Biochemist: The target is SpoVG, a putative bacterial septation protein. How does a nanobody grip a site where charged side chains, many of them basic, lie among exposed backbone and patches of hydrophobic surface?

The target sequence: MEITEIRIHLRNEERLKAFATVTFDNTFVVHNMKIVNGNKGLIVCMPSRKIKDGTYKDIAHPITNEFRSKLENAVIKEYEKALKEQGSSAAAQKK

The starting nanobody: QVQLQESGGGLVQAGGSLRLSCAKSGRISYISSVGWFRQAPGKEREFVAAITRSGFETNYADSVKGRFTILRDKGMNTAYLQMNSLEPEDTAVYYCAAYGIDSDSTEYEDFWGQGTQVTVSS

The predicted pose of the binder on its target:
Amino acid sequence: MEITEIRIHLRNEERLKAFATVTFDNTFVVHNMKIVNGNKGLIVCMPSRKIKDGTYKDIAHPITNEFRSKLENAVIKEYEKALKEQGSSAAAQKK
Amino acid sequence: QVQLQESGGGLVQAGGSLRLSCAKSGRISYISSVGWFRQAPGKEREFVAAITRSGFETNYADSVKGRFTILRDKGMNTAYLQMNSLEPEDTAVYYCAAYGIDSDSTEYEDFWGQGTQVTVSS
Repeated sequence: MEITEIRIHLRNEERLKAFATVTFDNTFVVHNMKIVNGNKGLIVCMPSRKIKDGTYKDIAHPITNEFRSKLENAVIKEYEKALKEQGSSAAAQKK
Repeated sequence: QVQLQESGGGLVQAGGSLRLSCAKSGRISYISSVGWFRQAPGKEREFVAAITRSGFETNYADSVKGRFTILRDKGMNTAYLQMNSLEPEDTAVYYCAAYGIDSDSTEYEDFWGQGTQVTVSS
């Protein structure tokens, strides 16, 4: 299974950094993944829904630890790229 | 059985506070969400609160809104229920429940703790 496109929608909040949409094998898409700043670094969270008992369950997720890591790393890389593009004018000021 | 363990229950006077903790065992490799439930004597088990791994989706029963706060640490190793302004009607056994992956599984499962007693005296 190949990650073929990642779209980042920046939120610029302290904890909620962005949403991500990920396309697999040019044929399947998952919307509403989140990139959040935890107290100890960025985490990537799967889309979830509230179920009948009031709790939440992921509606799409990796089923192997290897692919979970691959997906999370790819999403974080694309997020960092989007930040770099957003901040290009600010970087000149720091020099 | 020992996959989730609650702690922090006890006896408290009305108006007081308690913080419940729910710790996962190493057998649970990933948790996507946590919930708290409670069961008072002679009543059905009822929903109290839930939170997702991201922390941005929370849900509370109407009876506890504004008094209880569900919290979690990074990675969901521990979840908490901060209970303020406790009332005698909050007396119950409180259960932690998690939706996650056992280290030997590829599918999400529901895990339950054994429960911790909370008693609120008037």

Structural biologist: It has to cover the greasy parts while giving polar groups partners that compensate for lost water. All the structures and binding outcomes here are computed, not measured. Numbering is sequential along each chain, with no antibody scheme. Initially the binder's S33, A50, T52, E57 and N59 surround target Y56, and its T58 hydrogen-bonds to that residue through the backbone. Framework residues F37 and F47 meet target T55.

Biochemist: With the starting design as the baseline, what does Y99K do in CDR3?

Structural biologist: The tyrosine rests against target K57. Replacing it is predicted to improve binding, so K99 enters the baseline. The lysine hydrogen-bonds to target T55 and lies along Y56 and K57. A flexible chain with a polar tip probably follows this strand better than a rigid ring.

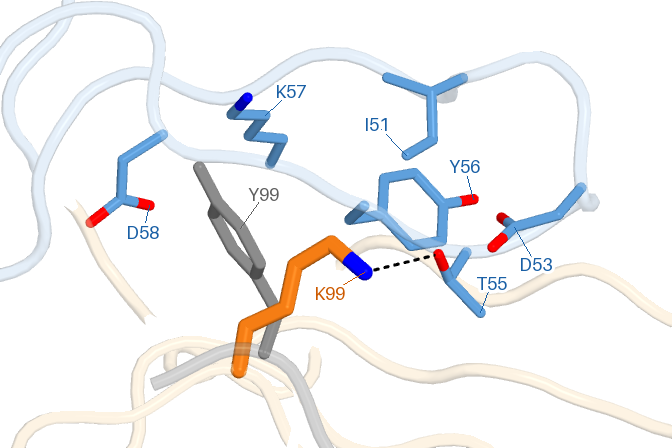
Y99K beside target T55, Y56 and K57, with the old side chain gray, the new one orange and target residues blue. In every panel, a dashed line is a polar contact in that particular model; the description keeps to bonds found in a majority of the models.

Biochemist: What about E57R in CDR2?

Structural biologist: The glutamate touches target Y56, though its initial salt bridge to target K34 is absent from this baseline. With arginine, the modelled interaction gets weaker. It keeps the Y56 contact and hydrogen-bonds to the backbone of target S48, but positive charge may be unwelcome near the target's K34 and K50.

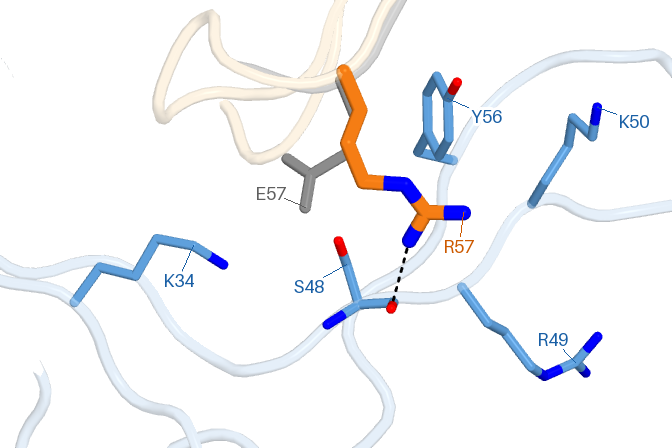
E57R with target K34, S48, K50 and Y56.

Biochemist: And T52G, also in CDR2?

Structural biologist: That threonine is another neighbour of target Y56. The variant is less likely to bind, by the model. Glycine hardly reaches the tyrosine, so the likely cost is a gap beside the ring, perhaps with a looser loop.

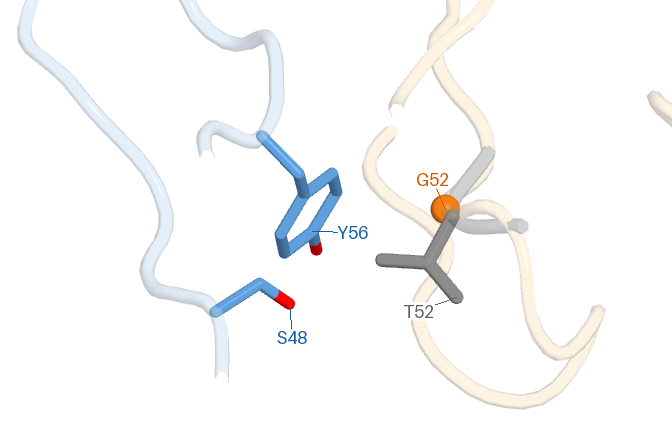
T52G near target S48 and Y56.

Biochemist: Does R53K, which preserves the charge, make a difference?

Structural biologist: This CDR2 arginine lies against target C45, and the swap is predicted to impair binding. Lysine still touches C45, so the local contacts don't explain it. Elsewhere, binder Y30 trades its hydrogen bond with target R68 for one with D58.

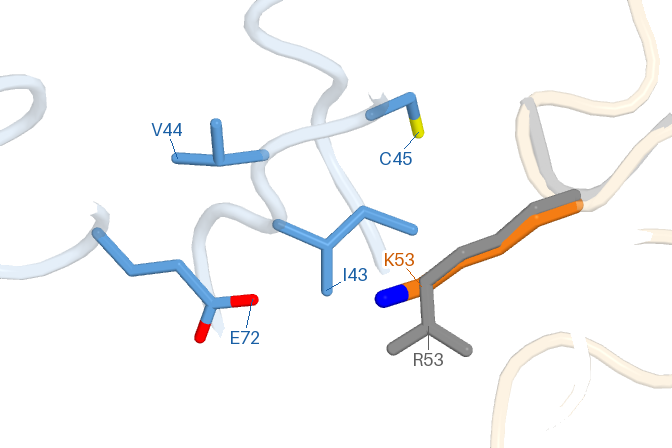
R53K among target I43, V44, C45 and E72.

Biochemist: How does a hydrophobic substitution, E57I, fare?

Structural biologist: Again the glutamate's partner is target Y56. The modelled interface deteriorates. Isoleucine also touches the ring, but binder F47 and R53 lose their contacts with target T55 and C45. Together with the arginine trial, this suggests that the acid suits its basic surroundings.

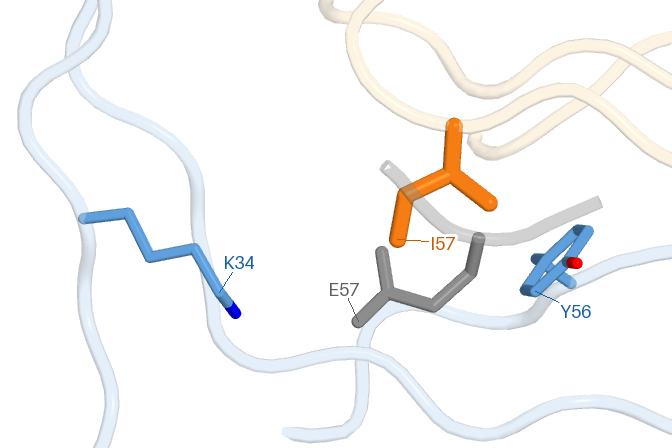
E57I with target K34 and Y56.

Biochemist: What happens with Y108W in CDR3?

Structural biologist: The tyrosine hydrogen-bonds to target D58 and sits against D58 and H61. The tryptophan variant is predicted to bind worse. Its larger ring adds contact with target K57 but loses the hydrogen bond, and the extra surface apparently cannot make up for the hydroxyl.

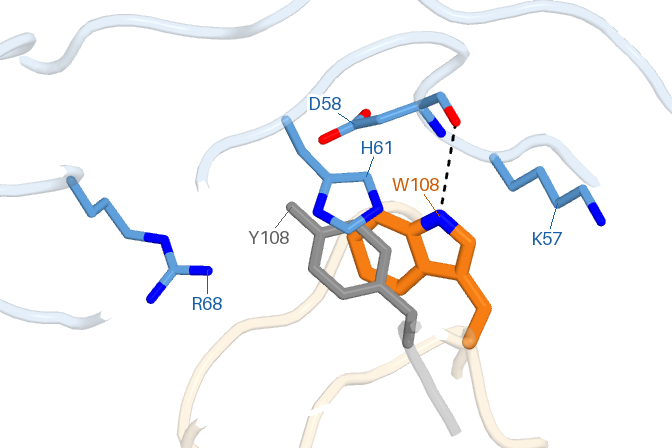
Y108W beside target K57, D58, H61 and R68.

Biochemist: And S32D in CDR1?

Structural biologist: The serine only grazes target D58. With aspartate, the modelled interaction gets weaker. It presses against D58 and hydrogen-bonds to its backbone, but that brings two carboxylates together. Repulsion and the burial of a larger, charged group could outweigh the new bond.

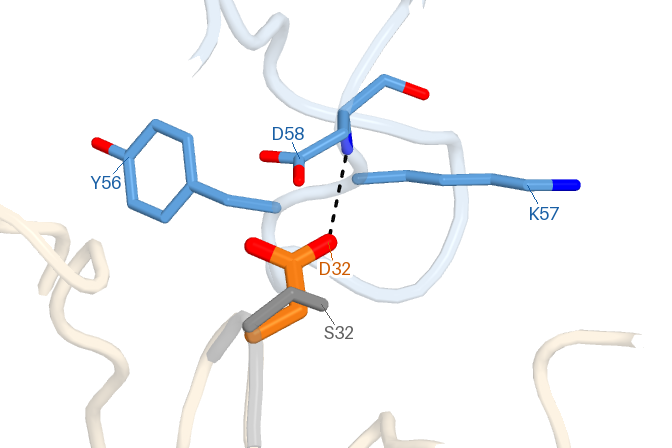
S32D next to target Y56, K57 and D58.

Biochemist: What comes of I101Q and S105D together in CDR3?

Structural biologist: The isoleucine barely reaches target R68, and the serine barely reaches target I63. The modelled interface improves, and both substitutions join the baseline. Q101 hydrogen-bonds to target R68 and the I63 backbone. D105 meets target T64 and N65, hydrogen-bonding to both the side chain and backbone of N65. Polar partners seem to suit this loop and helix, though this trial cannot divide the credit.

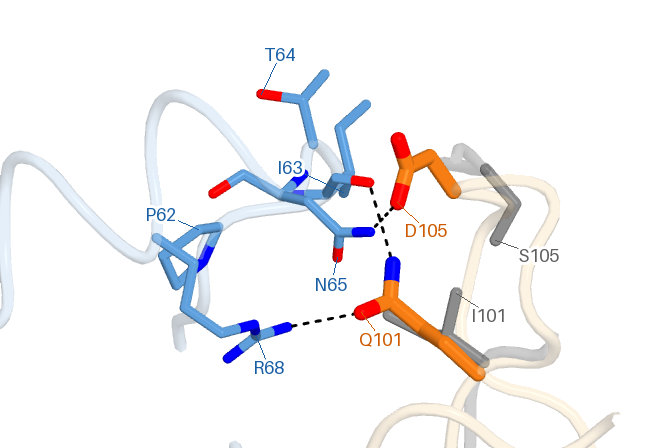
I101Q and S105D along target I63, T64, N65 and R68.

Biochemist: How about Y108Q, which keeps a polar group?

Structural biologist: In this baseline the tyrosine hydrogen-bonds to both target D58 and R68 while resting on D58 and H61. The substitution is predicted to impair binding. Glutamine touches target K57, D58 and H61 and bonds to the D58 backbone, but loses the link to R68. Considering tryptophan too, the position seems to need both ring and hydroxyl.

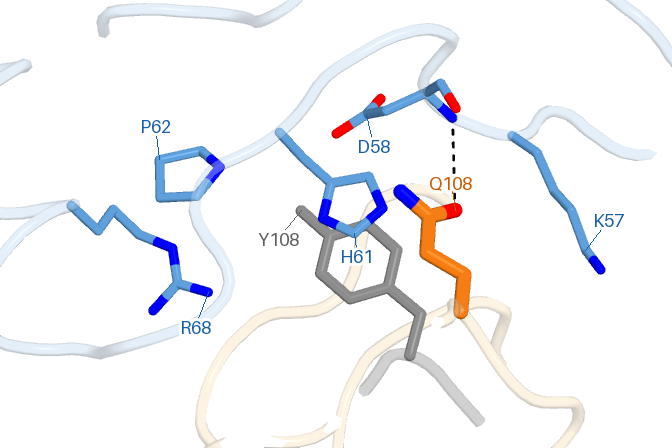
Y108Q with target K57, D58, H61 and R68.

Biochemist: What follows from combining S29G in CDR1 with F56G in CDR2?

Structural biologist: The serine just brushes target N65, while the phenylalanine covers target R15, L16 and V36. This variant is far less likely to bind, by the model. No reliable binding arrangement emerges, so new contacts cannot be assigned. Stripping the hydrophobic cover is a plausible cause, but either glycine could also loosen its loop.

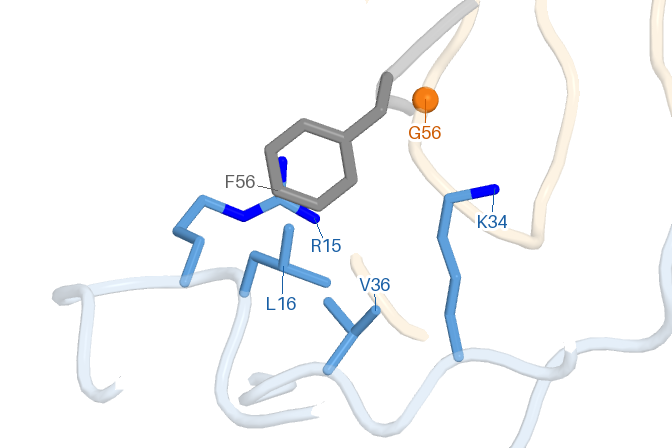
F56G near target R15, L16, K34 and V36, with the variant laid onto the earlier design's pose.

Biochemist: And D105S, restoring the original serine?

Structural biologist: The aspartate touches target T64 and hydrogen-bonds to N65. Without it, predicted binding is essentially unchanged, and the baseline keeps D105. Serine makes a backbone-to-backbone hydrogen bond with target I63, while binder Q101 loses its own bond there. Since the aspartate appears dispensable, I101Q probably supplies most of the pair's benefit.

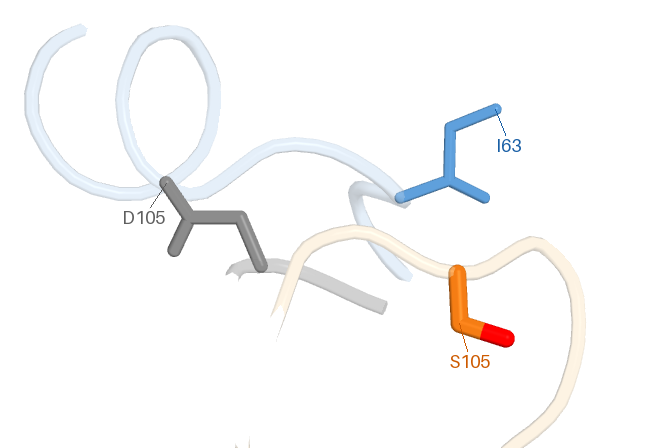
D105S beside target I63, with the old binder laid onto the new pose.

Biochemist: What does F56L do?

Structural biologist: It replaces the ring lying over target R15, L16 and V36. The modelled interaction gets stronger, and L56 becomes part of the baseline. Leucine keeps R15 and L16 and touches target K34 in place of V36, while binder K74 gains a backbone hydrogen bond to target N39. A smaller, branched hydrophobe may settle better among the leucine and the aliphatic stems of those basic residues.

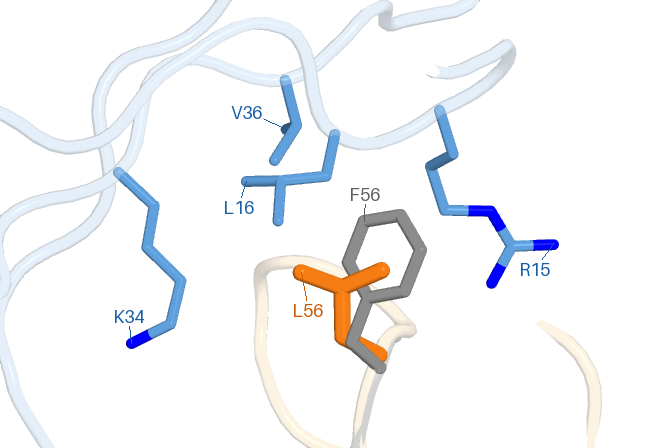
F56L among target R15, L16, K34 and V36.

Biochemist: Then what about S32Y with L56A?

Structural biologist: The serine scarcely meets target D58, and the leucine contacts target R15, L16 and K34. The pair is predicted to bind much worse. Y32 spreads across target Y56, K57 and D58, while binder K99 loses contact with Y56 and K57. A56 holds no stable contact. Crowding by the tyrosine, the uncovered hydrophobic patch, or both could be responsible.

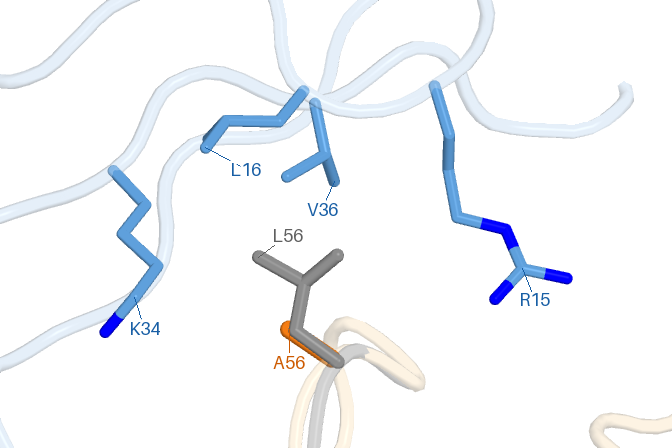
L56A with target R15, L16, K34 and V36.

Biochemist: How does S54F turn out in CDR2?

Structural biologist: The serine sits against target C45. With phenylalanine, the modelled interface deteriorates sharply. The new residue touches target I43 and C45 and makes a backbone hydrogen bond to R15, but binder R53 loses C45 and binder K74 loses its bond to target N39. The ring probably displaces its neighbours, even though the surface is hydrophobic.

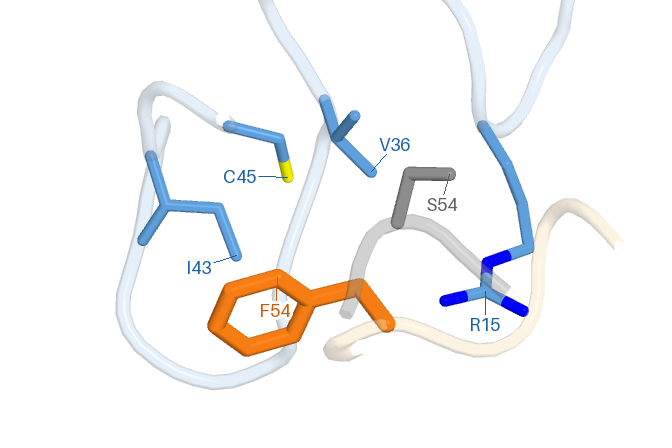
S54F beside target R15, V36, I43 and C45.

Biochemist: And S32R, placing a positive charge near target D58?

Structural biologist: Serine has only a marginal contact with that aspartate. The arginine variant is less likely to bind, by the model. It forms a salt bridge with D58 but also approaches the like charge of target R68. With both charges disfavoured, a small neutral residue seems the best fit between these opposite charges.

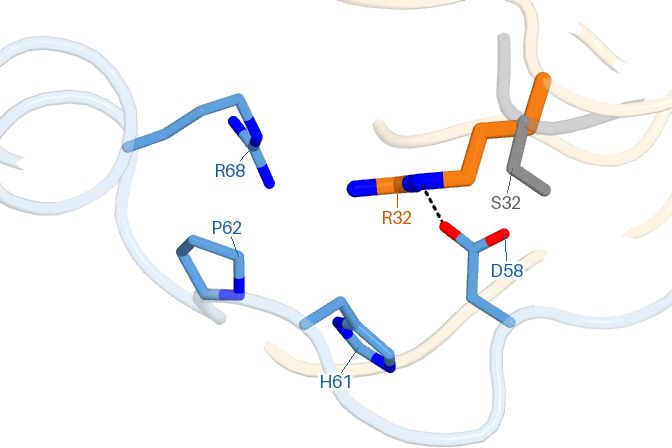
S32R near target D58, H61 and R68.

Biochemist: What about shortening an acid, with E57D?

Structural biologist: The glutamate still leans on target Y56. The modelled interaction stays about the same, so the baseline retains E57. Aspartate keeps that contact. Set against arginine and isoleucine, this suggests that negative charge matters more here than length.

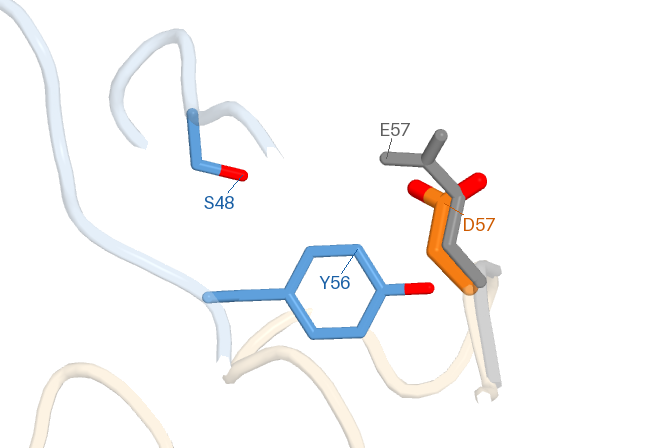
E57D with target S48 and Y56.

Biochemist: What does N59D do at the edge of CDR2?

Structural biologist: The asparagine touches target K50 and Y56 and hydrogen-bonds to the G54 backbone. The change is predicted to impair binding. Aspartate gains a salt bridge to K50 but gives up both Y56 and G54. Unlike the amide, a carboxylate cannot donate a hydrogen bond to a backbone carbonyl, which may explain the poor trade.

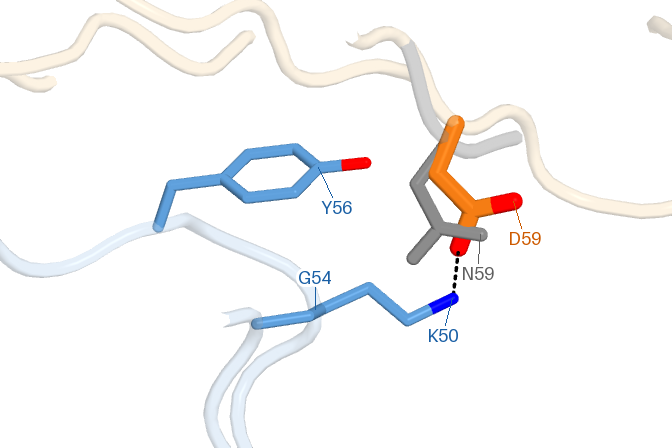
N59D among target K50, G54 and Y56.

Biochemist: And Y30P in CDR1?

Structural biologist: The tyrosine lies against target R68. With proline, the design is predicted to bind worse. Proline still touches R68, but it offers the arginine no aromatic face and constrains the backbone, and either could matter.

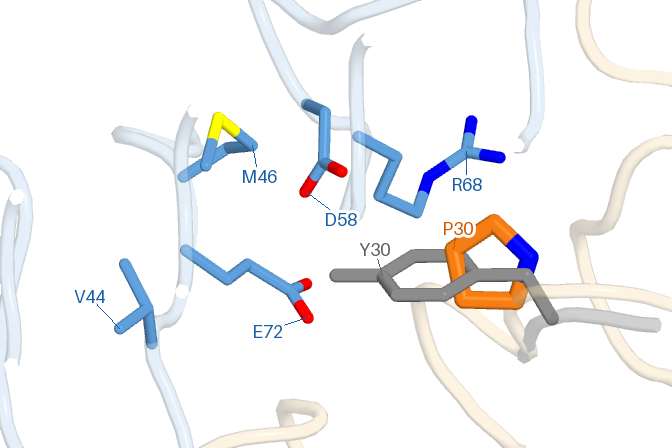
Y30P with target V44, D58, R68 and E72.

Biochemist: What if that side chain goes altogether, with Y30G?

Structural biologist: That removes the same ring from target R68, and the modelled interaction gets weaker. Glycine only skims target D58 and R68. Binder S32 gains contacts along target Y56 to D58, while binder K99 loses its hold on Y56 and K57. As both rigid and flexible replacements are disfavoured, the missing tyrosine side chain is the likeliest common cause.

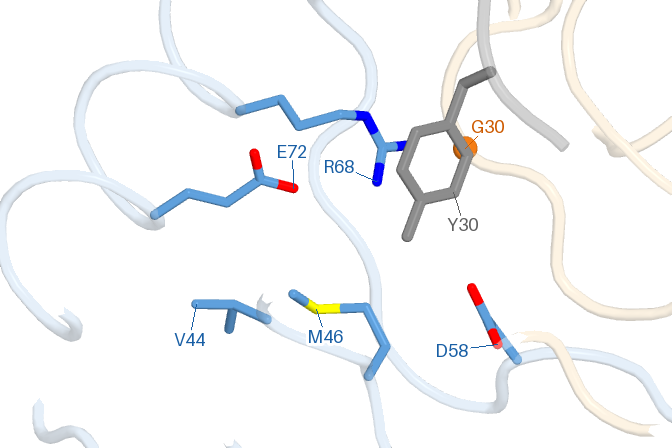
Y30G with target V44, D58, R68 and E72.

Biochemist: Which design comes out best overall?

Structural biologist: The one carrying F56L, Y99K, I101Q and S105D. It is predicted to bind far better than the starting nanobody, and its interface is modelled with confidence.

Its sequence: QVQLQESGGGLVQAGGSLRLSCAKSGRISYISSVGWFRQAPGKEREFVAAITRSGLETNYADSVKGRFTILRDKGMNTAYLQMNSLEPEDTAVYYCAAKGQDSDDTEYEDFWGQGTQVTVSS

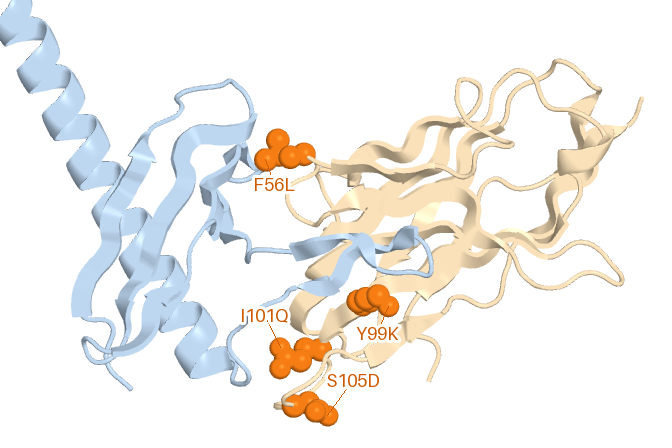
The final complex, with the target pale blue, the binder pale orange and the side chains that differ from the start as orange spheres.

Biochemist: So what does this target want from a binder?

Structural biologist: The predictions favor a close fit around the target's strand from G54 to D58. Binder S33, A50, T52, N59 and K99 surround target Y56, T58 bonds to it through the backbone, and F37 and F47 cover target T55. In this region, the binder does best with threonine at 52, an acid at 57, a neutral amide at 59 and lysine at 99.

Around target D58 and R68, the predictions favor tyrosines at binder positions 30 and 108 and glutamine at 101. Position 105 accepts aspartate or serine, and in the final model it bonds to target I63 through the backbone. On the other flank, they favor leucine at binder position 56 against target R15, L16 and K34, with arginine at 53 and a small serine at 54 beside target C45.

They argue against charge at binder position 32, bulk at 54, and glycine in place of side chains that fit against the target. A new salt bridge is also a poor bargain in these models when it brings like charges together or costs a bond to the target's backbone.